User: My target is an acylphosphatase from Gammaproteobacteria, and my binder is a nanobody.

Target sequence: MAAIIKKAIVKGRVQGVFYRASTREKALSLELCGYAKNLSDGSVEVLAQGEGDKVEELMQWLWTGSPASDVSAVTLLETVEEPGFTSFTTA

Starting nanobody: EVQLVESGGGLVQPGRSLTLSCAASGFTISTYTMGWYRQAPGKQRELVAAIFDGRAKYADSVKGRFTISRDNAKNSIYLQMNSLRPEDTALYYCAAENLGPSSKTYWGQGTQVTVSS

Predicted structure:
Amino acid sequence: MAAIIKKAIVKGRVQGVFYRASTREKALSLELCGYAKNLSDGSVEVLAQGEGDKVEELMQWLWTGSPASDVSAVTLLETVEEPGFTSFTTA
Amino acid sequence: EVQLVESGGGLVQPGRSLTLSCAASGFTISTYTMGWYRQAPGKQRELVAAIFDGRAKYADSVKGRFTISRDNAKNSIYLQMNSLRPEDTALYYCAAENLGPSSKTYWGQGTQVTVSS
Repeated sequence: MAAIIKKAIVKGRVQGVFYRASTREKALSLELCGYAKNLSDGSVEVLAQGEGDKVEELMQWLWTGSPASDVSAVTLLETVEEPGFTSFTTA
Repeated sequence: EVQLVESGGGLVQPGRSLTLSCAASGFTISTYTMGWYRQAPGKQRELVAAIFDGRAKYADSVKGRFTISRDNAKNSIYLQMNSLRPEDTALYYCAAENLGPSSKTYWGQGTQVTVSS
């Protein structure tokens, strides 16, 4: 398979601080597809699909986030979703 | 209808200052995180400043030079840009985001800032 998928849960002050929008801009610069989604518990779920090195770069960047955010944890999850994304969205 | 309207852009020489304004309508800015993004030619947009609940945060590239402020009575935010450099040349967008799982980011149309001699 040419592309990999990784999913992470990002905790901290990460909602209402442009975290999802900044994650989208970073992902697009890395030519990745997927999404950044606000969860009801205050965390952000990020799924990225694309070239392995670029996906890893995004996962490391999630610790930085937007200038307004304050990330306390990034937890990688086992992915079970098939590749199928054609863009990077926020939700 | 949510609207964000930027103004104050222009052509300036390096080392000079500009103040950008963003007037919001269709919502009250006091419950939103307000911010400024910029997009230089050939680059993705980047957040340069944000303000929520009296706290301001900045990208490292603009700390000490840019100041974001808010006037709730005028439903507006501002970006004071000092010591401008050619690399600050960009289209500057006002943005707004509220809390919650259904929130979205709203964008203005942008105002151009060009810094050149």

What site does it cover?

Reply: The structures and effects described here come from prediction, not measurement, and real binding may differ. Numbering is sequential along each chain and follows no antibody scheme.

The site centres on the target loop from Arg13 to Phe18 and the helix after it, flanked by the regions around Asn38 and Pro67. Target Phe18 is surrounded by the binder's Thr33, Tyr37, Leu47, Ala50, Ala95, Glu97 and Thr105. The binder's CDR3 loop hydrogen-bonds to target Gly16, Phe18, Arg20 and Asn38, while its framework Arg45 forms a salt bridge with target Glu25.

User: I'm tempted to drop Leu99Glu from the panel. Would that mean missing a better binder?

Reply: Yes, keep it; it is predicted to bind better. In CDR3, leucine only grazes target Gln15 and Gly16. Glutamate rests against Gln15, and the backbone of binder Gly100 gains a hydrogen bond to that residue. This mutant becomes the incumbent, the best design so far and the base for further substitutions.

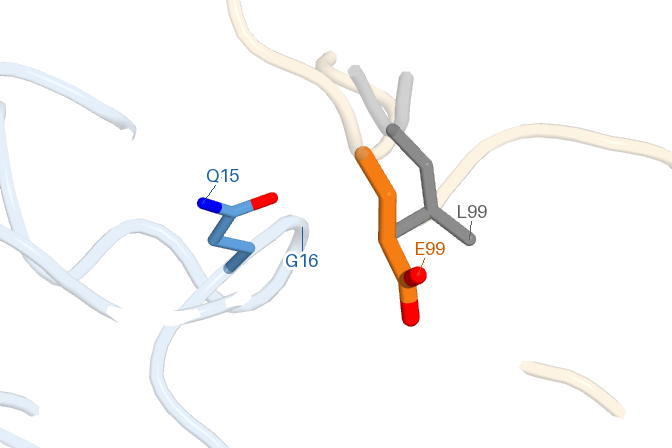
Leu99Glu is shown with the old side chain gray, the new one orange, and target Gln15 and Gly16 blue. Only one of the repeated predictions is pictured each time, with dashes for its possible hydrogen bonds; only those that persist from model to model count as bonds in the text.

User: Does Phe52Ile reduce the binder's affinity for the target?

Reply: No, predicted affinity stays about the same. The incumbent's Phe52, in CDR2, has no consistent partner. Isoleucine meets target Val17 and Ala68, and binder Asp53 gains a salt bridge with target Arg13. The added contacts bring no clear benefit, so the incumbent stands.

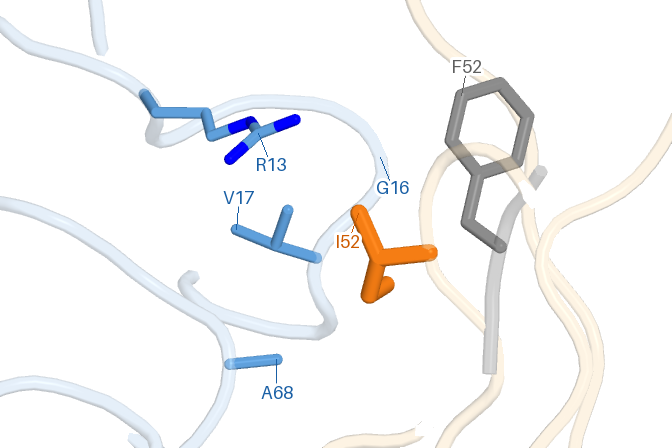
Phe52Ile is shown with target Arg13, Gly16, Val17 and Ala68.

User: Classify the effect of Arg55Lys on affinity: enhancing, neutral, or detrimental?

Reply: Neutral, as modelled. Arg55 in CDR2 lies near the similarly positive target Arg13, whereas lysine makes no lasting contact. Any repulsion there seems to cost little, and Arg55 stays.

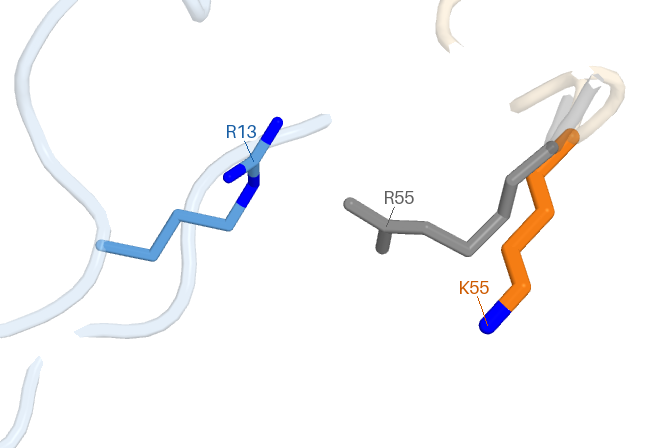
Arg55Lys is shown with target Arg13.

User: Is the Glu97Tyr mutant predicted to strengthen or weaken binding?

Reply: It is predicted to weaken it greatly. Glu97 in CDR3 hydrogen-bonds to the backbone of target Gly16, Val17 and Phe18 and pairs with target Arg20. A bulky, neutral ring probably cannot replace a carboxylate gathering those backbone donors. The mutant cannot be placed reliably, so its contacts are unknown. Glu97 stays.

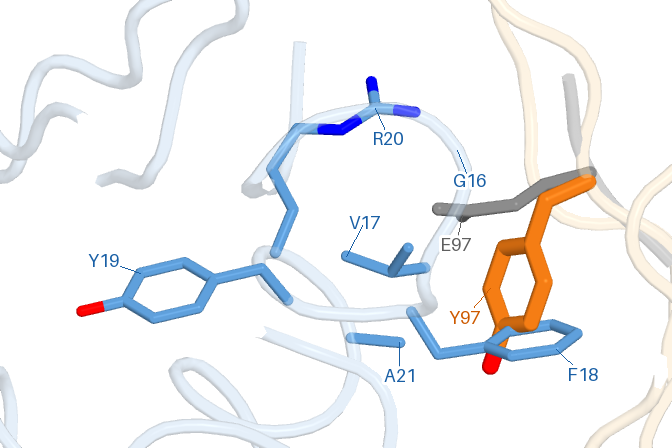
Glu97Tyr is laid onto the earlier design's pose, beside target Gly16 through Ala21.

User: Would I miss a better binder by dropping Met34Tyr + Asn98Gln?

Reply: Yes, predicted binding improves, making this the incumbent. Binder position 34 only skims target Phe18 with either residue. Binder Gln98 brushes target Arg20 and Asn38 as well as Gly16, and binder Ser103 gains a hydrogen bond to Asn38, though binder Glu97 loses its bond to Gly16. CDR3 may settle more favorably, but neither substitution can be credited alone.

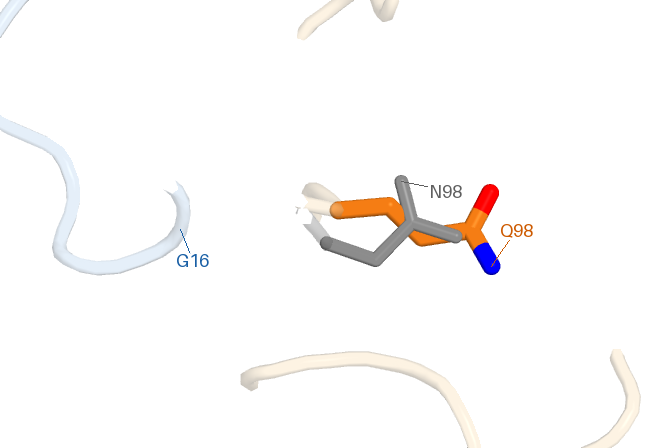
Asn98Gln is shown with target Gly16.

User: Does Ala95Phe + Glu99Ser + Ser103Glu reduce affinity?

Reply: Yes, predicted affinity falls sharply, and the incumbent stands. The original CDR3 residues touch target Phe18, touch target Gln15, and hydrogen-bond to target Arg20 and Asn38, respectively. No dependable arrangement emerges for the mutant. Phenylalanine might crowd Phe18, but the three effects cannot be separated.

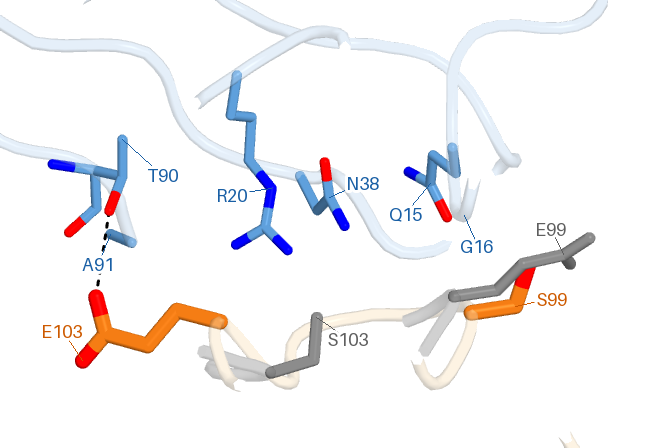
Ser103Glu and Glu99Ser are shown with target Gln15, Gly16, Arg20 and Asn38.

User: Is Thr33Ser + Glu99Leu enhancing, neutral, or detrimental?

Reply: Neutral in the prediction, so neither is carried forward. In CDR1, Ser33 keeps threonine's hydrogen bond to the target Gly16 backbone but loses its packing against Gly16 and Phe18. Binder Leu99 leans on Gly16 instead of target Gln15, and binder Gly100 loses its Gln15 bond. Binder Glu97 regains its Gly16 bond, which may compensate.

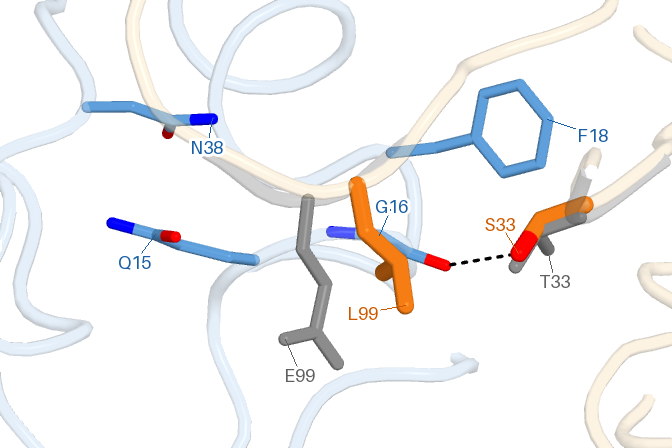
Thr33Ser and Glu99Leu are shown with target Gln15, Gly16, Phe18 and Asn38.

User: Is Ser103Trp expected to strengthen or weaken binding?

Reply: It is expected to weaken it severely. The small serine hydrogen-bonds to target Arg20 and Asn38, and tryptophan probably cannot fit the same polar niche. That is an inference, since the mutant's position on the target is uncertain. Ser103 stays.

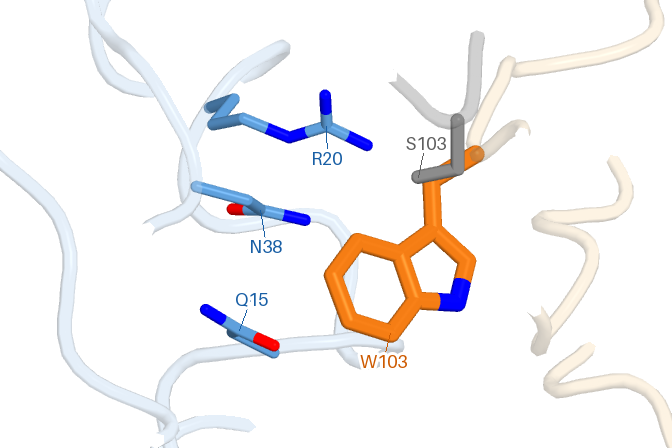
Ser103Trp is shown with target Gln15, Arg20 and Asn38.

User: If I drop Thr33Arg + Tyr34Phe, do I miss a better binder?

Reply: No, drop it; predicted binding declines. Arginine still touches target Gly16 but loses threonine's hydrogen bond there and its contact with target Phe18. Binder position 34 remains marginal to the interface. The contacts point toward position 33, without isolating it.

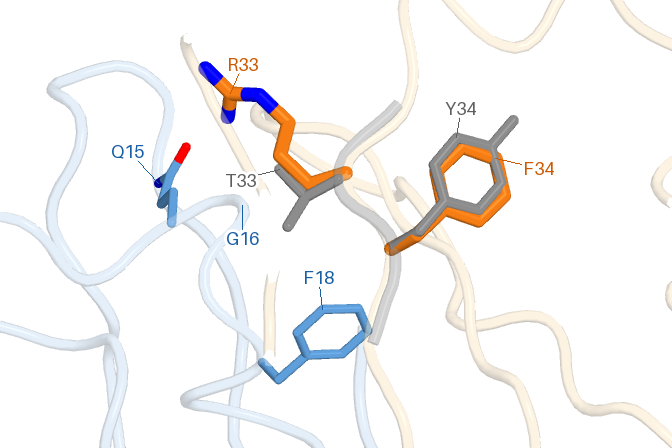
Thr33Arg and Tyr34Phe are shown with target Gln15, Gly16 and Phe18.

User: Does Glu99Val + Gly100Leu + Ser103Pro reduce affinity?

Reply: Yes, computed affinity drops steeply, so the incumbent remains. This CDR3 stretch normally hydrogen-bonds to target Gln15, Asn38 and Arg20, largely through its backbone. Removing a flexible glycine and adding a rigid proline could distort it, although there is no trustworthy bound structure to confirm that.

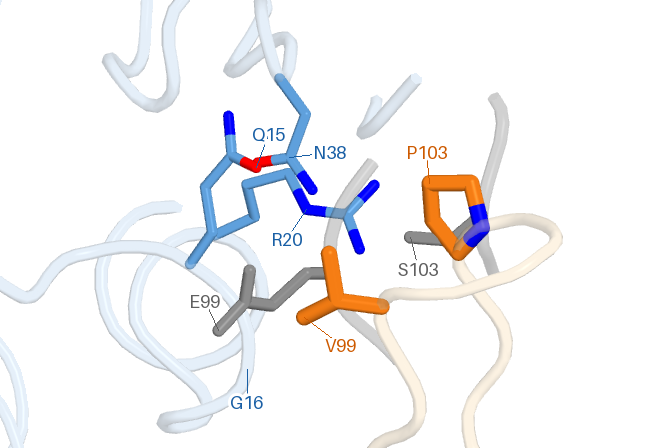
Glu99Val and Ser103Pro are shown with target Gln15, Gly16, Arg20 and Asn38.

User: How would you classify Glu99Leu + Ser102Asp + Thr105Val?

Reply: Strongly detrimental to predicted binding, and not kept. Leucine again trades target Gln15 for Gly16, aspartate loses serine's faint contact with target Ala91, and valine touches target Phe18 as threonine does. Farther away, binder Tyr37 loses its hydrogen bond to target Ser22, and binder Arg45 its salt bridge with target Glu25. Those framework losses may matter more than the modest local changes.

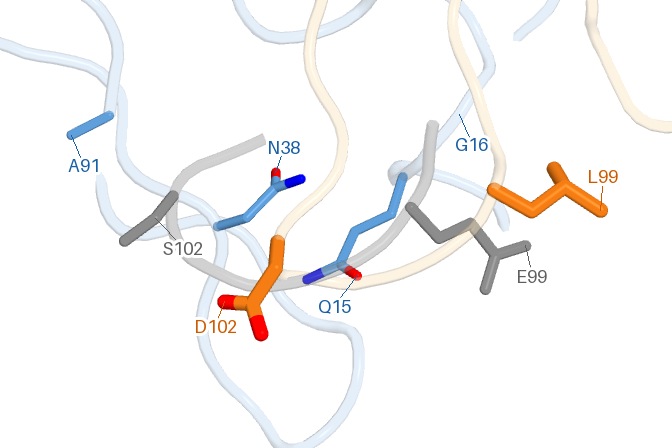
Glu99Leu and Ser102Asp are shown with target Gln15, Gly16, Asn38 and Ala91.

User: Is Tyr34Glu predicted to strengthen or weaken binding?

Reply: Predicted to weaken it, so Tyr34 stays. Both side chains hardly reach target Phe18, so direct contact does not explain the result. The salt bridge from binder Arg45 to target Glu25 disappears, suggesting an indirect effect on how the nanobody sits.

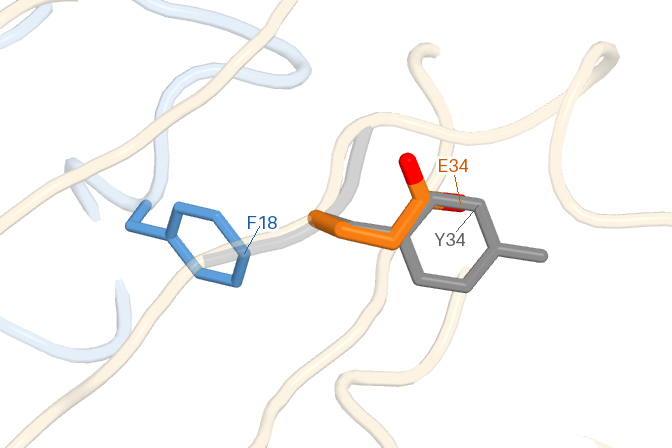
Tyr34Glu is shown with target Phe18.

User: Would leaving Gly100His off the panel mean missing a better binder?

Reply: No, leave it off; modelled binding declines. Histidine keeps the backbone hydrogen bond to target Asn38 but loses the one to target Gln15. The side chain of binder Ser103 also loses its bonds to target Arg20 and Asn38. Glycine probably permits a loop shape that larger residues disturb.

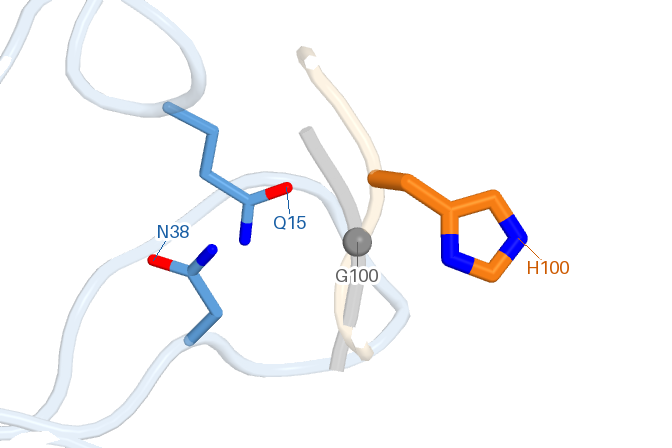
Gly100His is shown with target Gln15 and Asn38.

User: Does Lys57Trp reduce affinity?

Reply: Yes, by a large predicted margin, so Lys57 stays. This CDR2 lysine lies against target Ala68, whereas tryptophan meets target Pro67. Binder Tyr37 loses its bond to target Ser22, and binder Arg45 loses its packing and backbone bond with target Glu25. The large ring may tilt the framework away from the helix.

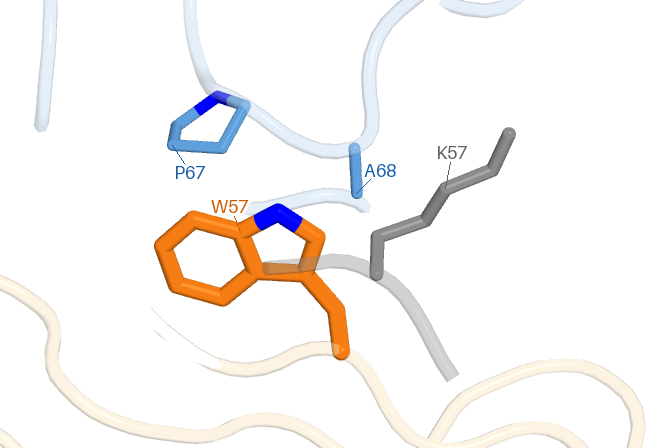
Lys57Trp is shown with target Pro67 and Ala68.

User: Classify Phe52Ile + Ser102Asp + Ser103Thr: enhancing, neutral, or detrimental?

Reply: Enhancing, as predicted, and this mutant becomes the incumbent. Isoleucine contacts target Val17 and Ala68, a nonpolar pair that suits it, where phenylalanine meets Arg13 and Val17. Aspartate, like serine, only grazes target Ala91. Threonine keeps both hydrogen bonds to target Arg20 but gives up the one to target Asn38.

Binder Gln98 adds a backbone bond to Arg20 and binder Glu97 regains its bond to target Gly16, while binder Thr105 leaves target Phe18. Phe52Ile alone is neutral in an earlier background, so the gain may depend on the other substitutions or on the combination.

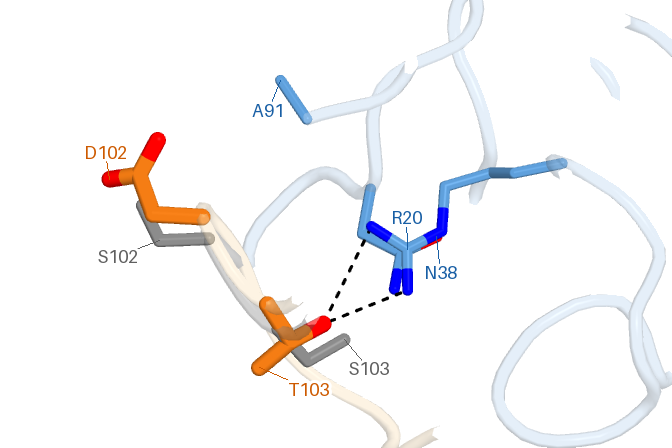
Ser103Thr and Ser102Asp are shown with target Arg20, Asn38 and Ala91.

User: Is Lys57Phe + Gly100Ser + Asp102Met predicted to strengthen or weaken binding?

Reply: Predicted to weaken it greatly, so the incumbent holds. The mutant has no reliable docking arrangement. It alters both the lysine beside target Ala68 and the glycine bonded to target Gln15 and Asn38. Each is sensitive to substitution alone, so either could contribute.

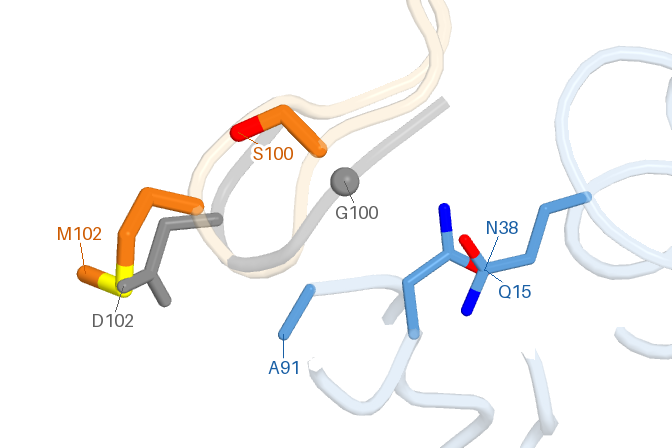
Gly100Ser and Asp102Met are shown with target Gln15, Asn38 and Ala91.

User: Would dropping Thr33Phe + Asp53Thr + Ala59Ile cost me a better binder?

Reply: No, drop it; predicted binding is much weaker. Phenylalanine lacks threonine's hydroxyl and loses the bond to target Gly16, along with the packing against target Phe18. Binder Thr53 loses the salt bridge with target Arg13, while binder Ile59 touches target Pro67 as alanine does. The lost polar links are plausible causes, though neither is isolated.

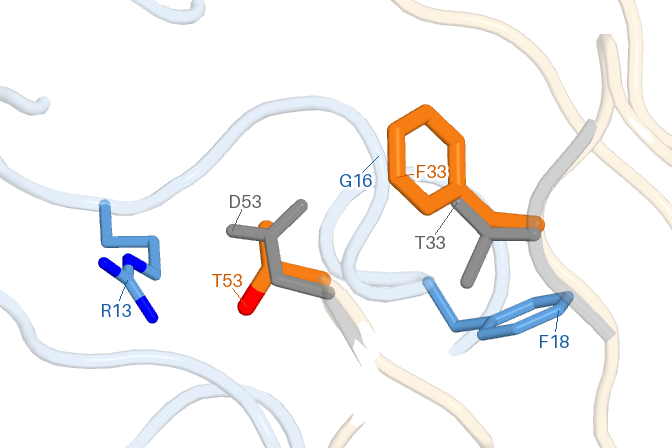
Thr33Phe and Asp53Thr are shown with target Arg13, Gly16 and Phe18.

User: Does Lys57Trp + Gly100Leu reduce affinity?

Reply: Yes, expected affinity is far lower, and neither is kept. Tryptophan again exchanges target Ala68 for Pro67, and leucine, like histidine, loses the backbone bond to target Gln15. CDR3 gains bonds to target Asn38 and Thr90, but binder Gln44, Arg45 and Leu47 each lose a contact. The loop's gains apparently cannot offset these losses.

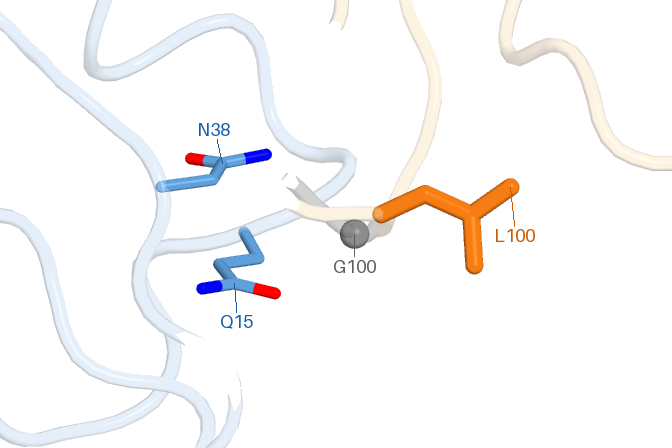
Gly100Leu is shown with target Gln15 and Asn38.

User: Which design is best overall?

Reply: The incumbent, carrying Met34Tyr + Phe52Ile + Asn98Gln + Leu99Glu + Ser102Asp + Ser103Thr, is predicted to bind far better than the starting nanobody.

Final sequence: EVQLVESGGGLVQPGRSLTLSCAASGFTISTYTYGWYRQAPGKQRELVAAIIDGRAKYADSVKGRFTISRDNAKNSIYLQMNSLRPEDTALYYCAAEQEGPDTKTYWGQGTQVTVSS

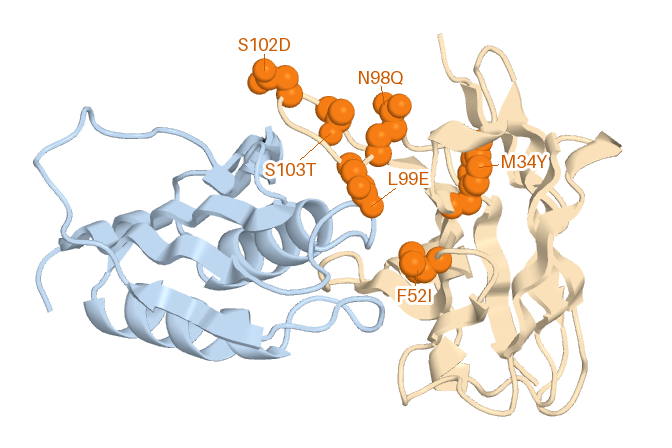
The whole final complex is shown with the target pale blue, the binder pale orange, and side chains that differ from the start as orange spheres.

User: What does this target want from a binder?

Reply: The predictions favor enclosing target Phe18 with binder Tyr37, Leu47 and the small Ala50 and Ala95, while satisfying the target's loop backbone with a carboxylate at binder position 97 and a small hydroxyl side chain at 33.

In CDR3, they favor glycine at 100 for backbone bonds to target Gln15 and Asn38, and serine or threonine at 103 for target Arg20. Glutamate at 99 helps, although leucine is tolerated alongside Ser33. Binder Tyr34 and Gln98 help as a pair.

In CDR2, the best design sets nonpolar Ile52 against target Val17, acidic Asp53 against target Arg13, and slender Lys57 against target Ala68. Framework Tyr37 and Arg45 hold the target helix at Ser22 and Glu25.

The predictions argue against bulky replacements at binder positions 57, 97, 100 and 103, probably also 33, and against glutamate at 34. They also disfavor new loop contacts that come at the expense of the framework's hold on the helix.